The target was a DUF739 family protein from Dialister invisus. The binder, an antibody Fv, met it at a site formed by helices and their adjoining loops.

Target sequence: MVNLKKLNQSIIQSGVKKEYIAKELGITSQALYNKLKGKVEFKVSEVYNISKILRLTQEDITSIFFTQNVEFKSTKKVR

Starting Fv: VH: QVQLQESGAELVRPGASVKLSCKASGYTDPNSAMNWVKQRPGQGLEWIGNINPNTGSTNYNQKFKDKATLTVDKSSNTAYIQLSSPTSEDSAVYYCTRYHNGVLYWGQGTTLTVSA VL: DIQLTQSPALMSASPGEKVTMTCSASSSLIIVYWYQQKPRSSPKPWIYLTDDLASGVPARFSGSGSGTSYSLTISSMEAEDAATYYCQQAEDDHRTFGGGTKLELK

Computed backbone of the complex, before any changes:
């Protein structure tokens, strides 16, 4: 399950342009937008690459992409 | 624990370029961007742009693209904003801001006065 | 650019009153930030991630909202809450602040 609030915060905090993220992920800017709004899931390769682009720590990756905001057994429904 | 220390107030004549500084300390993410925000007397907040202090990469509000130049000195953890050809419209408080653990921290602000 | 419209621009409240101010966005957002500013002071982080209180913010404050509509609520007004409150979005490359709501003690 992706914590979209934390993901968007990490992008905002870094100042990295969403256009650049989309280019590096090999997707359109509209496709990235849909993923950031939770309309479309991120692929595993996209999780890896966006984590590198944003220079996320392992703690950040866990809290964003493997969130524990809800009971662990219920988080997979929203990915 | 995190701090943003801005340079002191400036009084300049129109057209005399000015450079304001913001020294950061206590930040643990070298890629957390330094932002600059303008507030004219009695008015709201305007985002000018930001700079990644690690890479030097910048984003500008289009309104300020020809007015402001953002730079960083990585070795001193200091970000700068240079204002070209100042006019009375540039008289304002300039804040530097930076995210730390999801929260945006603000410097104390630098007052720039452009005399007529 | 995503525009933020704050309402009302100016309001007053007596001690103990519930206060609600709004921030409307021209496009759907995921998160909104709120800042408190008193005269002659820099803005202070107040609410981040729409509904998380910044350190030191009294529990009488809360944030809520989704999509294009967000709000800041004070459950019971206190004199120290008189200030100007700004909302902010940063989801597009162009950061945008609302025009502010000035809250006065009645």
């Amino acid at each position: 399950m992706v914590n979209l609030k934390k993901l968007n915060q990490s992008i905002i905090q870094s100042g990295v342009k969403k256009e650049y993220i989309a280019k590096e992920l090999g997707i359109t800017s509209q496709a990235l937008y849909n993923k950031l709004k939770g309309k479309v899931e991120f692929k595993v390769s996209e999780v890896y690459n966006i984590s590198k682009i944003l220079r996320l720590t392992q703690e950040d990756i866990t809290s964003i992409f493997f969130t524990q905001n809800v009971e662990f057994k219920s988080t997979k429904k929203v990915r | 624990q995190v701090q943003l220390q801005e340079s002191g107030a400036e009084l300049v004549r129109p057209g005399a370029s000015v450079k304001l500084s913001c020294k950061a300390s206590g930040y643990t993410d070298p890629n957390s961007a330094m932002n600059w925000v303008k507030q004219r007397p009695g008015q709201g907040l305007e985002w000018i742009g930001n700079i990644n202090p690690n890479t030097g990469s910048t984003n500008y509000n289009q309104k300020f693209k020809d007015k402001a130049t953002l730079t960083v000195d990585k070795s001193s953890n200091t970000a700068y904003i240079q204002l070209s050809s100042p006019t009375s419209e540039d008289s304002a408080v300039y804040y530097c801001t930076r995210y730390h653990n999801g929260v945006l921290y603000w410097g104390q602000g630098t007052t720039l006065t452009v005399s007529a | 650019d995503i525009q933020l419209t704050q309402s009302p621009a100016l309001m007053s409240a007596s001690p103990g009153e519930k206060v609600t101010m709004t921030c409307s966005a021209s496009s759907s957002l995921i998160i909104v930030y709120w800042y408190q500013q008193k005269p002659r002071s820099s803005p202070k982080p107040w609410i981040y991630l729409t509904d998380d209180l910044a350190s030191g913010v009294p529990a009488r404050f809360s944030g809520s909202g989704s999509g294009t509509s967000y709000s800041l609520t004070i459950s019971s007004m206190e004199a120290e809450d008189a200030a100007t409150y700004y909302c902010q979005q940063a989801e597009d490359d162009h950061r945008t602040f609302g025009g502010g709501t000035k809250l006065e003690l009645k």

All structures and binding effects described here came from computation, and none was measured. Antibody residues carry the prefix H: or L: for the heavy or light chain, target residues carry none, and numbering is sequential along each chain.

One helix of the site presented Lys5, Gln9, Ile12, Gln13 and Ser14, then led into a loop of Gly15, Val16 and Lys17. Lys18, Lys37, Leu54 and Arg55 extended this surface, which mixed positive charges with polar and hydrophobic groups. Each mutant was made from, and compared with, the best design so far, called the baseline.

In the starting binder, H:N31F with L:S28Y boosted predicted binding. H:Asn31, in CDR-H1, had rested against Arg55 alone, whereas the phenylalanine also reached Ser14, Val16 and Leu54. In CDR-L1, L:Tyr28 lost the serine's backbone hydrogen bond to Lys37 and only grazed that residue and Tyr33. Covering hydrophobic surface with the phenyl ring seemed the likelier source of the gain, although the mutations were not separated. Both entered the baseline.

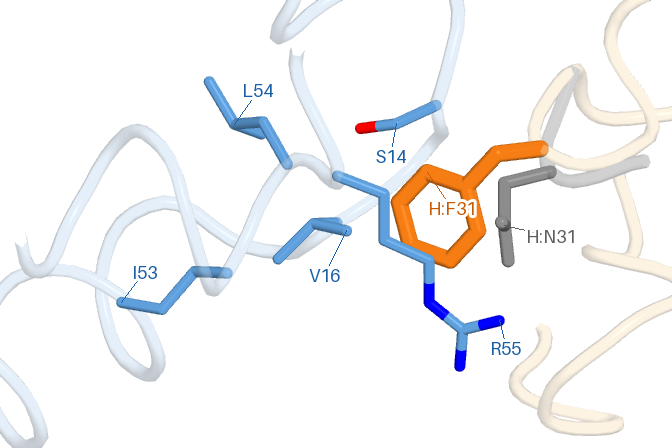
H:N31F beside Ser14, Val16, Leu54 and Arg55, with the old side chain gray, the new one orange and target residues blue. The close-ups each come from a single predicted structure, whose polar contacts are dashed; the description keeps to bonds found in a majority of the models.

H:S32G with L:Y33F yielded a binder expected to grip the target less firmly than the baseline. Position H:32 made only glancing contact before or after. L:Tyr33, in CDR-L1, had packed against Gln9 and hydrogen-bonded to it; phenylalanine, lacking the hydroxyl, lay against Ile12 instead. The bond from H:Asp29 to Gln13 also went, as did some heavy-chain packing on Val16 and Ile12, though L:Asp93 gained contact with Lys18. Either the missing hydroxyl or a loop loosened by glycine could have been responsible.

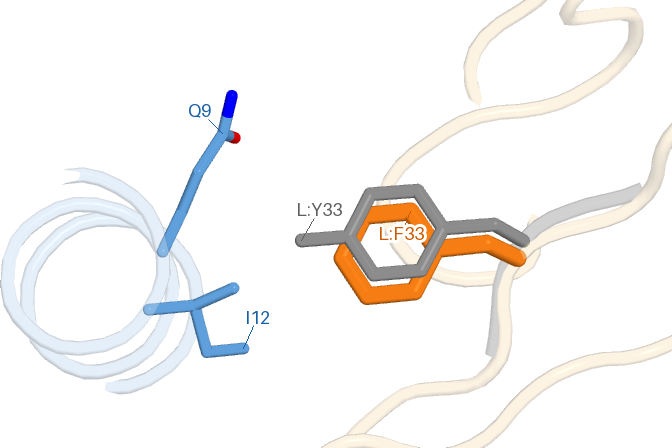
L:Y33F with target residues Gln9 and Ile12.

Modelled binding after H:F31V and L:Y28W was weaker. The valine still touched Ser14 and Arg55 but fell short of Val16 and Leu54. L:Trp28 regained the backbone hydrogen bond to Lys37, while L:Tyr33 stopped packing against Gln9. The pair suggested that a hydrophobic side chain at H:31 also needed enough reach to span the patch.

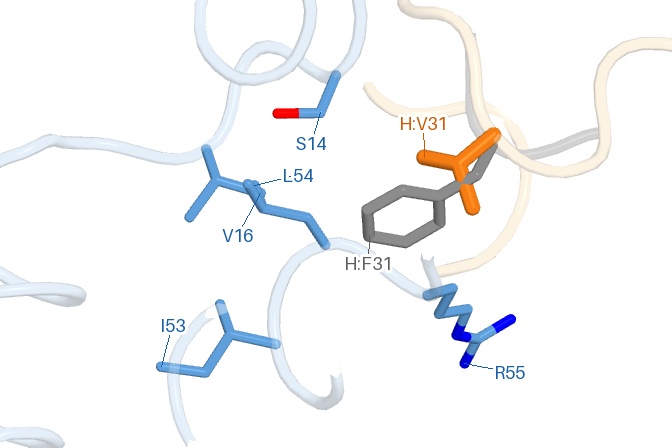
H:F31V near Ser14, Val16, Leu54 and Arg55.

When L:D93S was made, the binder was predicted to bind the target less well. L:Asp93, in CDR-L3, had lain against Lys17, and the serine found no lasting contact. Further away, L:Ile31 and L:Tyr33 lost interactions with Gln9, and H:Asp29 lost its bond to Gln13. A carboxylate probably suited this lysine-rich surface better than a short neutral group, even without a salt bridge.

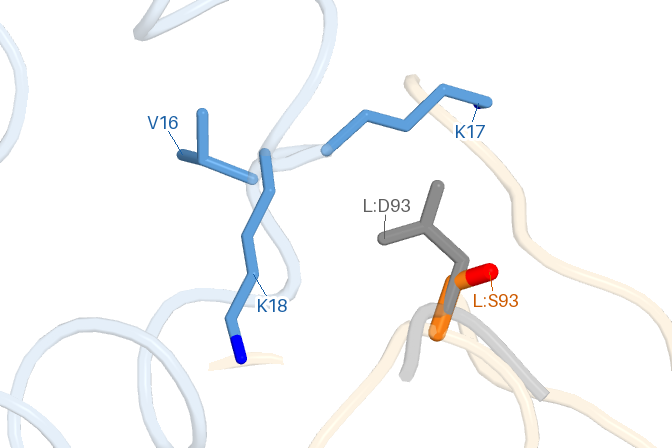
L:D93S alongside Val16, Lys17 and Lys18.

The mutant carrying H:F31W and H:N52L showed reduced binding in the prediction. Despite its size, tryptophan kept only Arg55 among the phenylalanine's partners. In CDR-H2, H:Asn52 had hydrogen-bonded to the Ser14 backbone, which a leucine side chain cannot do. H:Leu52 settled against Gly15 and Val16, and H:Asn59 lost its bond to the Gly15 backbone. A poorly fitting ring and unsatisfied backbone groups may both have contributed.

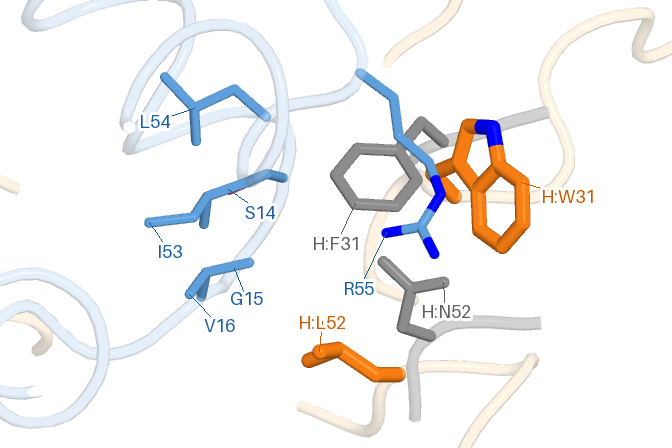
H:F31W and H:N52L with Ser14, Gly15, Val16, Leu54 and Arg55.

In this binder, L:A90W with L:D92L sharply reduced predicted binding. Within CDR-L3, L:Ala90 had sat against Ile12, and L:Asp92 had brushed Lys18. The mutant could not be placed reliably on the target, so its contacts offered no explanation. Crowding by the bulky indole and the removal of a negative charge near lysine were plausible causes.

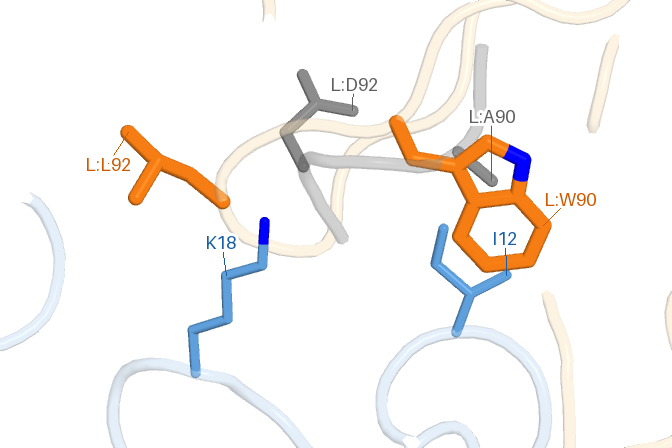
L:A90W and L:D92L with target residues Ile12 and Lys18.

H:N54L with L:D52Q gave a binder computed to hold the target more firmly than the baseline. H:Asn54, in CDR-H2, had scarcely reached Arg55, but the leucine packed against it, perhaps using the nonpolar stretch of the arginine side chain. Position L:52, in CDR-L2, had no persistent contact in either form, although an indirect contribution could not be excluded. Both mutations were carried forward.

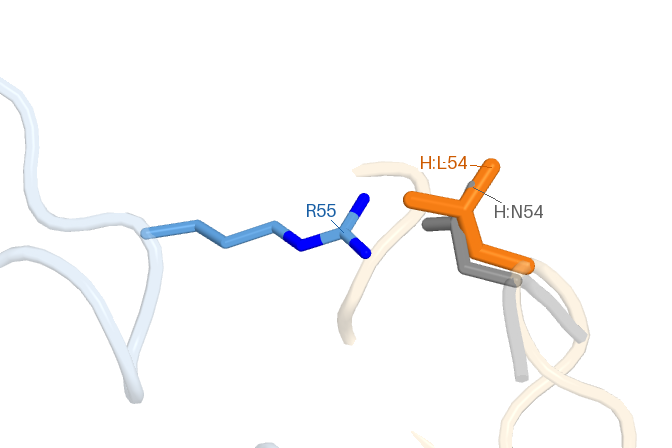
H:N54L next to Arg55.

After H:F31H and L:E91D, predicted binding was much weaker. The more polar histidine touched Arg55 and hydrogen-bonded to it, but gave up Ser14, Val16 and Leu54. L:Asp91, a methylene shorter than glutamate, kept the backbone bond to Lys18 and lost the salt bridge to Lys37. CDR-H2 also lost interactions with Ser14, Lys17 and Arg55. New light-chain contacts with Asn8 and Lys18 evidently did not compensate, and the cost could not be assigned to either mutation alone.

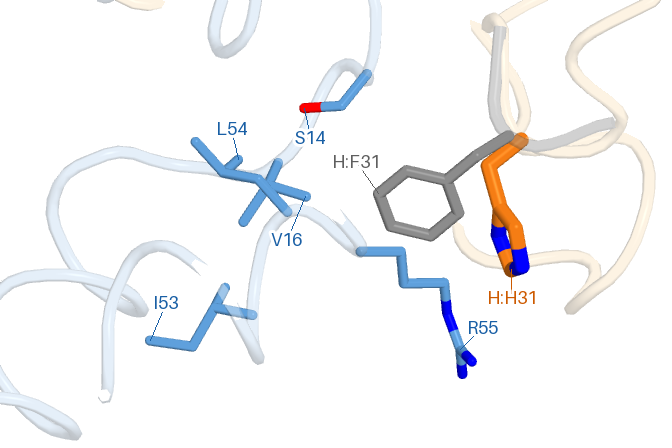
H:F31H beside Ser14, Val16, Leu54 and Arg55.

With L:Y33F and L:A90D in place, the binder was expected to bind far worse. Phenylalanine again let go of Gln9, this time only skimming Ile12. L:Asp90 stayed against Ile12, putting a charge next to a hydrocarbon side chain, where shedding water was probably costly. Heavy-chain hydrogen bonds to Gln13 and Lys17 disappeared as well.

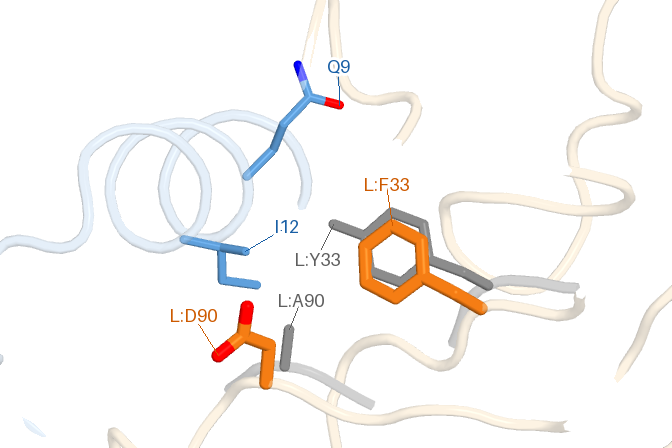
L:Y33F and L:A90D near Gln9 and Ile12.

The mutant combining H:A33T and H:N59P showed weaker modelled binding. H:Thr33 preserved the alanine's backbone-to-backbone bond with Gln13, added a bond to that residue's backbone and touched Ser14. H:Pro59, however, lacked the amide of the asparagine, which had bonded to Gly15 and Lys17, and it hardly reached the lysine. The H:Thr58 backbone released Lys17, and H:Leu54 left Arg55. Proline may have distorted CDR-H2 enough to outweigh any benefit from the threonine.

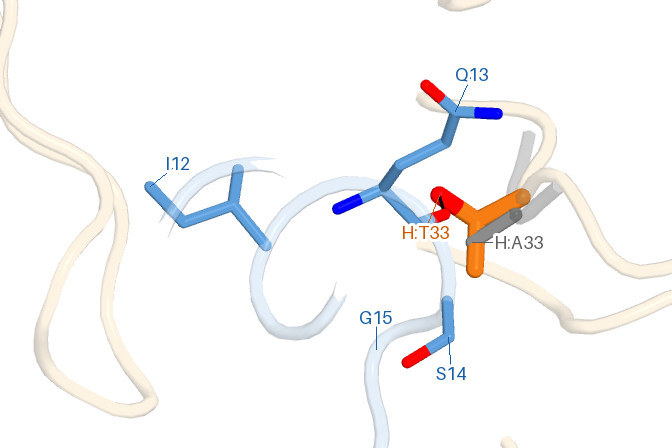
H:A33T with Ile12, Gln13, Ser14 and Gly15.

In this binder, L:A90H alone reduced predicted binding. Histidine contacted Ile12 as alanine had, but H:Asp29 lost its bond to Gln13 and H:Asn59 no longer packed against Lys17. Those remote losses hinted that extra bulk shifted the seating of the Fv. A tight space at L:90 would also have fitted the earlier tryptophan and aspartate results.

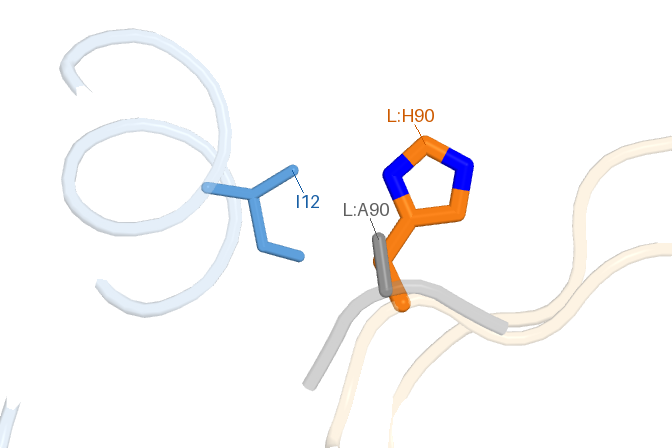
L:A90H next to Ile12.

H:L54F with H:G102H yielded a binder predicted to grip about as firmly as the baseline. Phenylalanine took over the leucine's contact with Arg55. In CDR-H3, H:Gly102 had only skirted Gln9 and Gln13, and the histidine leaned on Gln9. Both positions apparently had room for a ring, though opposing effects might have cancelled. Neither mutation was kept.

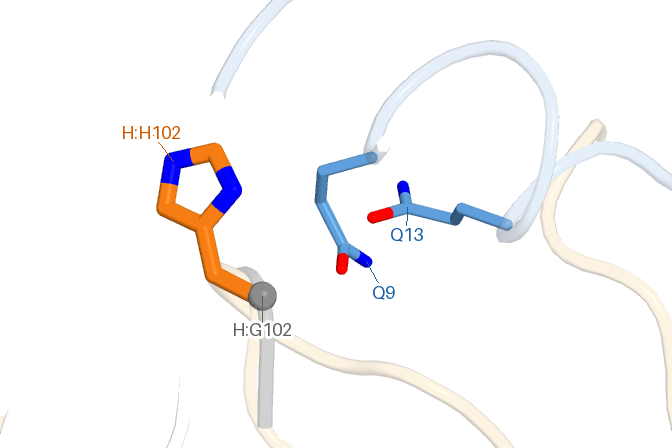
H:G102H near Gln9 and Gln13.

Computed binding after L:D51E was essentially the same. Either acid at this CDR-L2 position formed a salt bridge with Lys5, whose flexible side chain presumably accommodated the difference in length. The baseline retained L:Asp51.

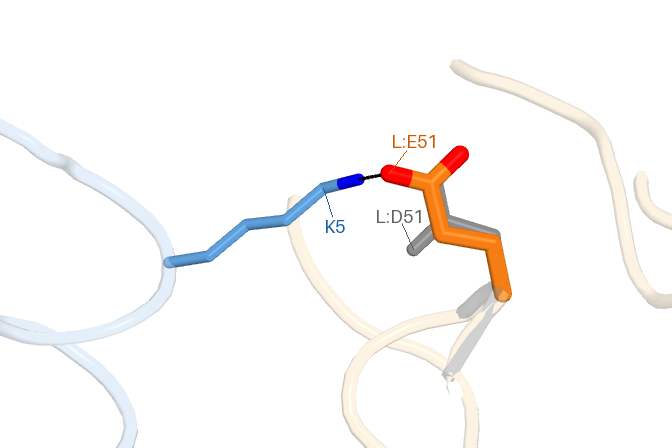
L:D51E beside Lys5.

When L:H94P was made, the binder was predicted to bind the target better. Neither residue at this CDR-L3 position touched the target consistently, and the only change elsewhere was the loss of H:Asn59 packing against Lys17, so the contacts did not explain the gain. Proline restricts the backbone and may have steadied the loop that carried L:Glu91 and L:Arg95. The mutation joined the baseline.

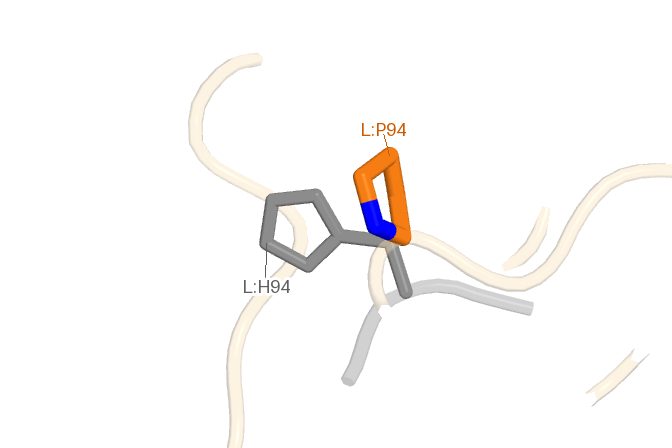
L:H94P, with no target residue close enough to be drawn.

The H:N59K mutant showed roughly unchanged binding in the prediction. Lysine replaced the asparagine's hydrogen bonds to the Gly15 backbone and Lys17 with packing against the same residues, and the H:Thr58 backbone bond to Lys17 was lost. Contact along the long side chain may have offset the missing bonds. H:Asn59 stayed in the baseline.

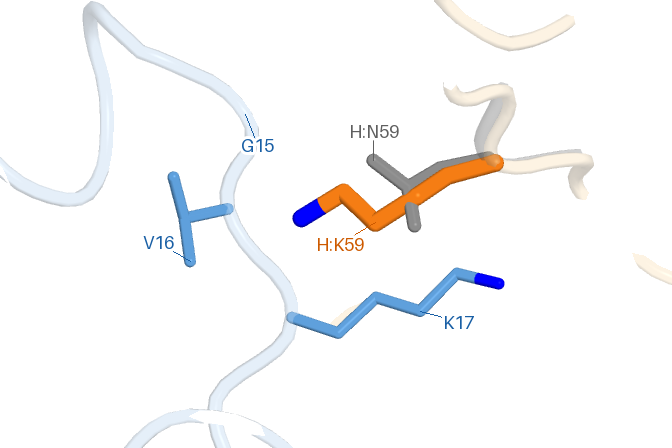
H:N59K alongside Gly15, Val16 and Lys17.

The best design therefore carried H:N31F, H:N54L, L:S28Y, L:D52Q and L:H94P. Its predicted binding was far better than that of the starting Fv, and its interface was modelled with confidence.

Final Fv: VH: QVQLQESGAELVRPGASVKLSCKASGYTDPFSAMNWVKQRPGQGLEWIGNINPLTGSTNYNQKFKDKATLTVDKSSNTAYIQLSSPTSEDSAVYYCTRYHNGVLYWGQGTTLTVSA VL: DIQLTQSPALMSASPGEKVTMTCSASSYLIIVYWYQQKPRSSPKPWIYLTDQLASGVPARFSGSGSGTSYSLTISSMEAEDAATYYCQQAEDDPRTFGGGTKLELK

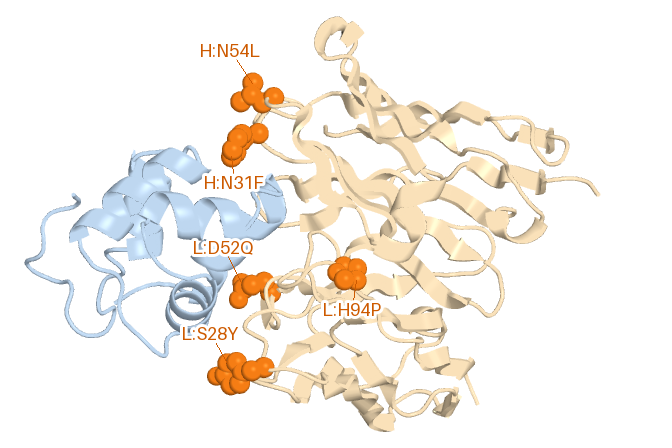
The final complex, with the target pale blue, the binder pale orange and side chains that differ from the start as orange spheres.

Taken together, the predictions favored hydrophobic cover around Arg55: phenylalanine at H:31, reaching across to Ser14, Val16 and Leu54, and leucine or phenylalanine at H:54. Designs with asparagine, valine, histidine or tryptophan at H:31 fared worse, though each comparison included another mutation. Along the helix, the favored design placed a small alanine at L:90 against Ile12 and a tyrosine at L:33 to hydrogen-bond with Gln9. H:Asp29, H:Tyr99 and L:Arg95 also held this helix but were never varied.

Around the lysines, the predictions favored acidic side chains: aspartate or glutamate at L:51 for Lys5, the longer glutamate at L:91 for Lys37, and aspartates at L:92 and L:93 near Lys18 and Lys17. Asparagine at H:52 bonded to the target backbone, H:59 accepted asparagine or lysine, and proline was preferred to histidine at L:94. The predictions argued against bulk or charge at L:90 and against giving up the acid at L:93. Less certainly, because the mutations came in pairs, they also argued against removing the L:Tyr33 hydroxyl, placing leucine at H:52 or placing proline at H:59.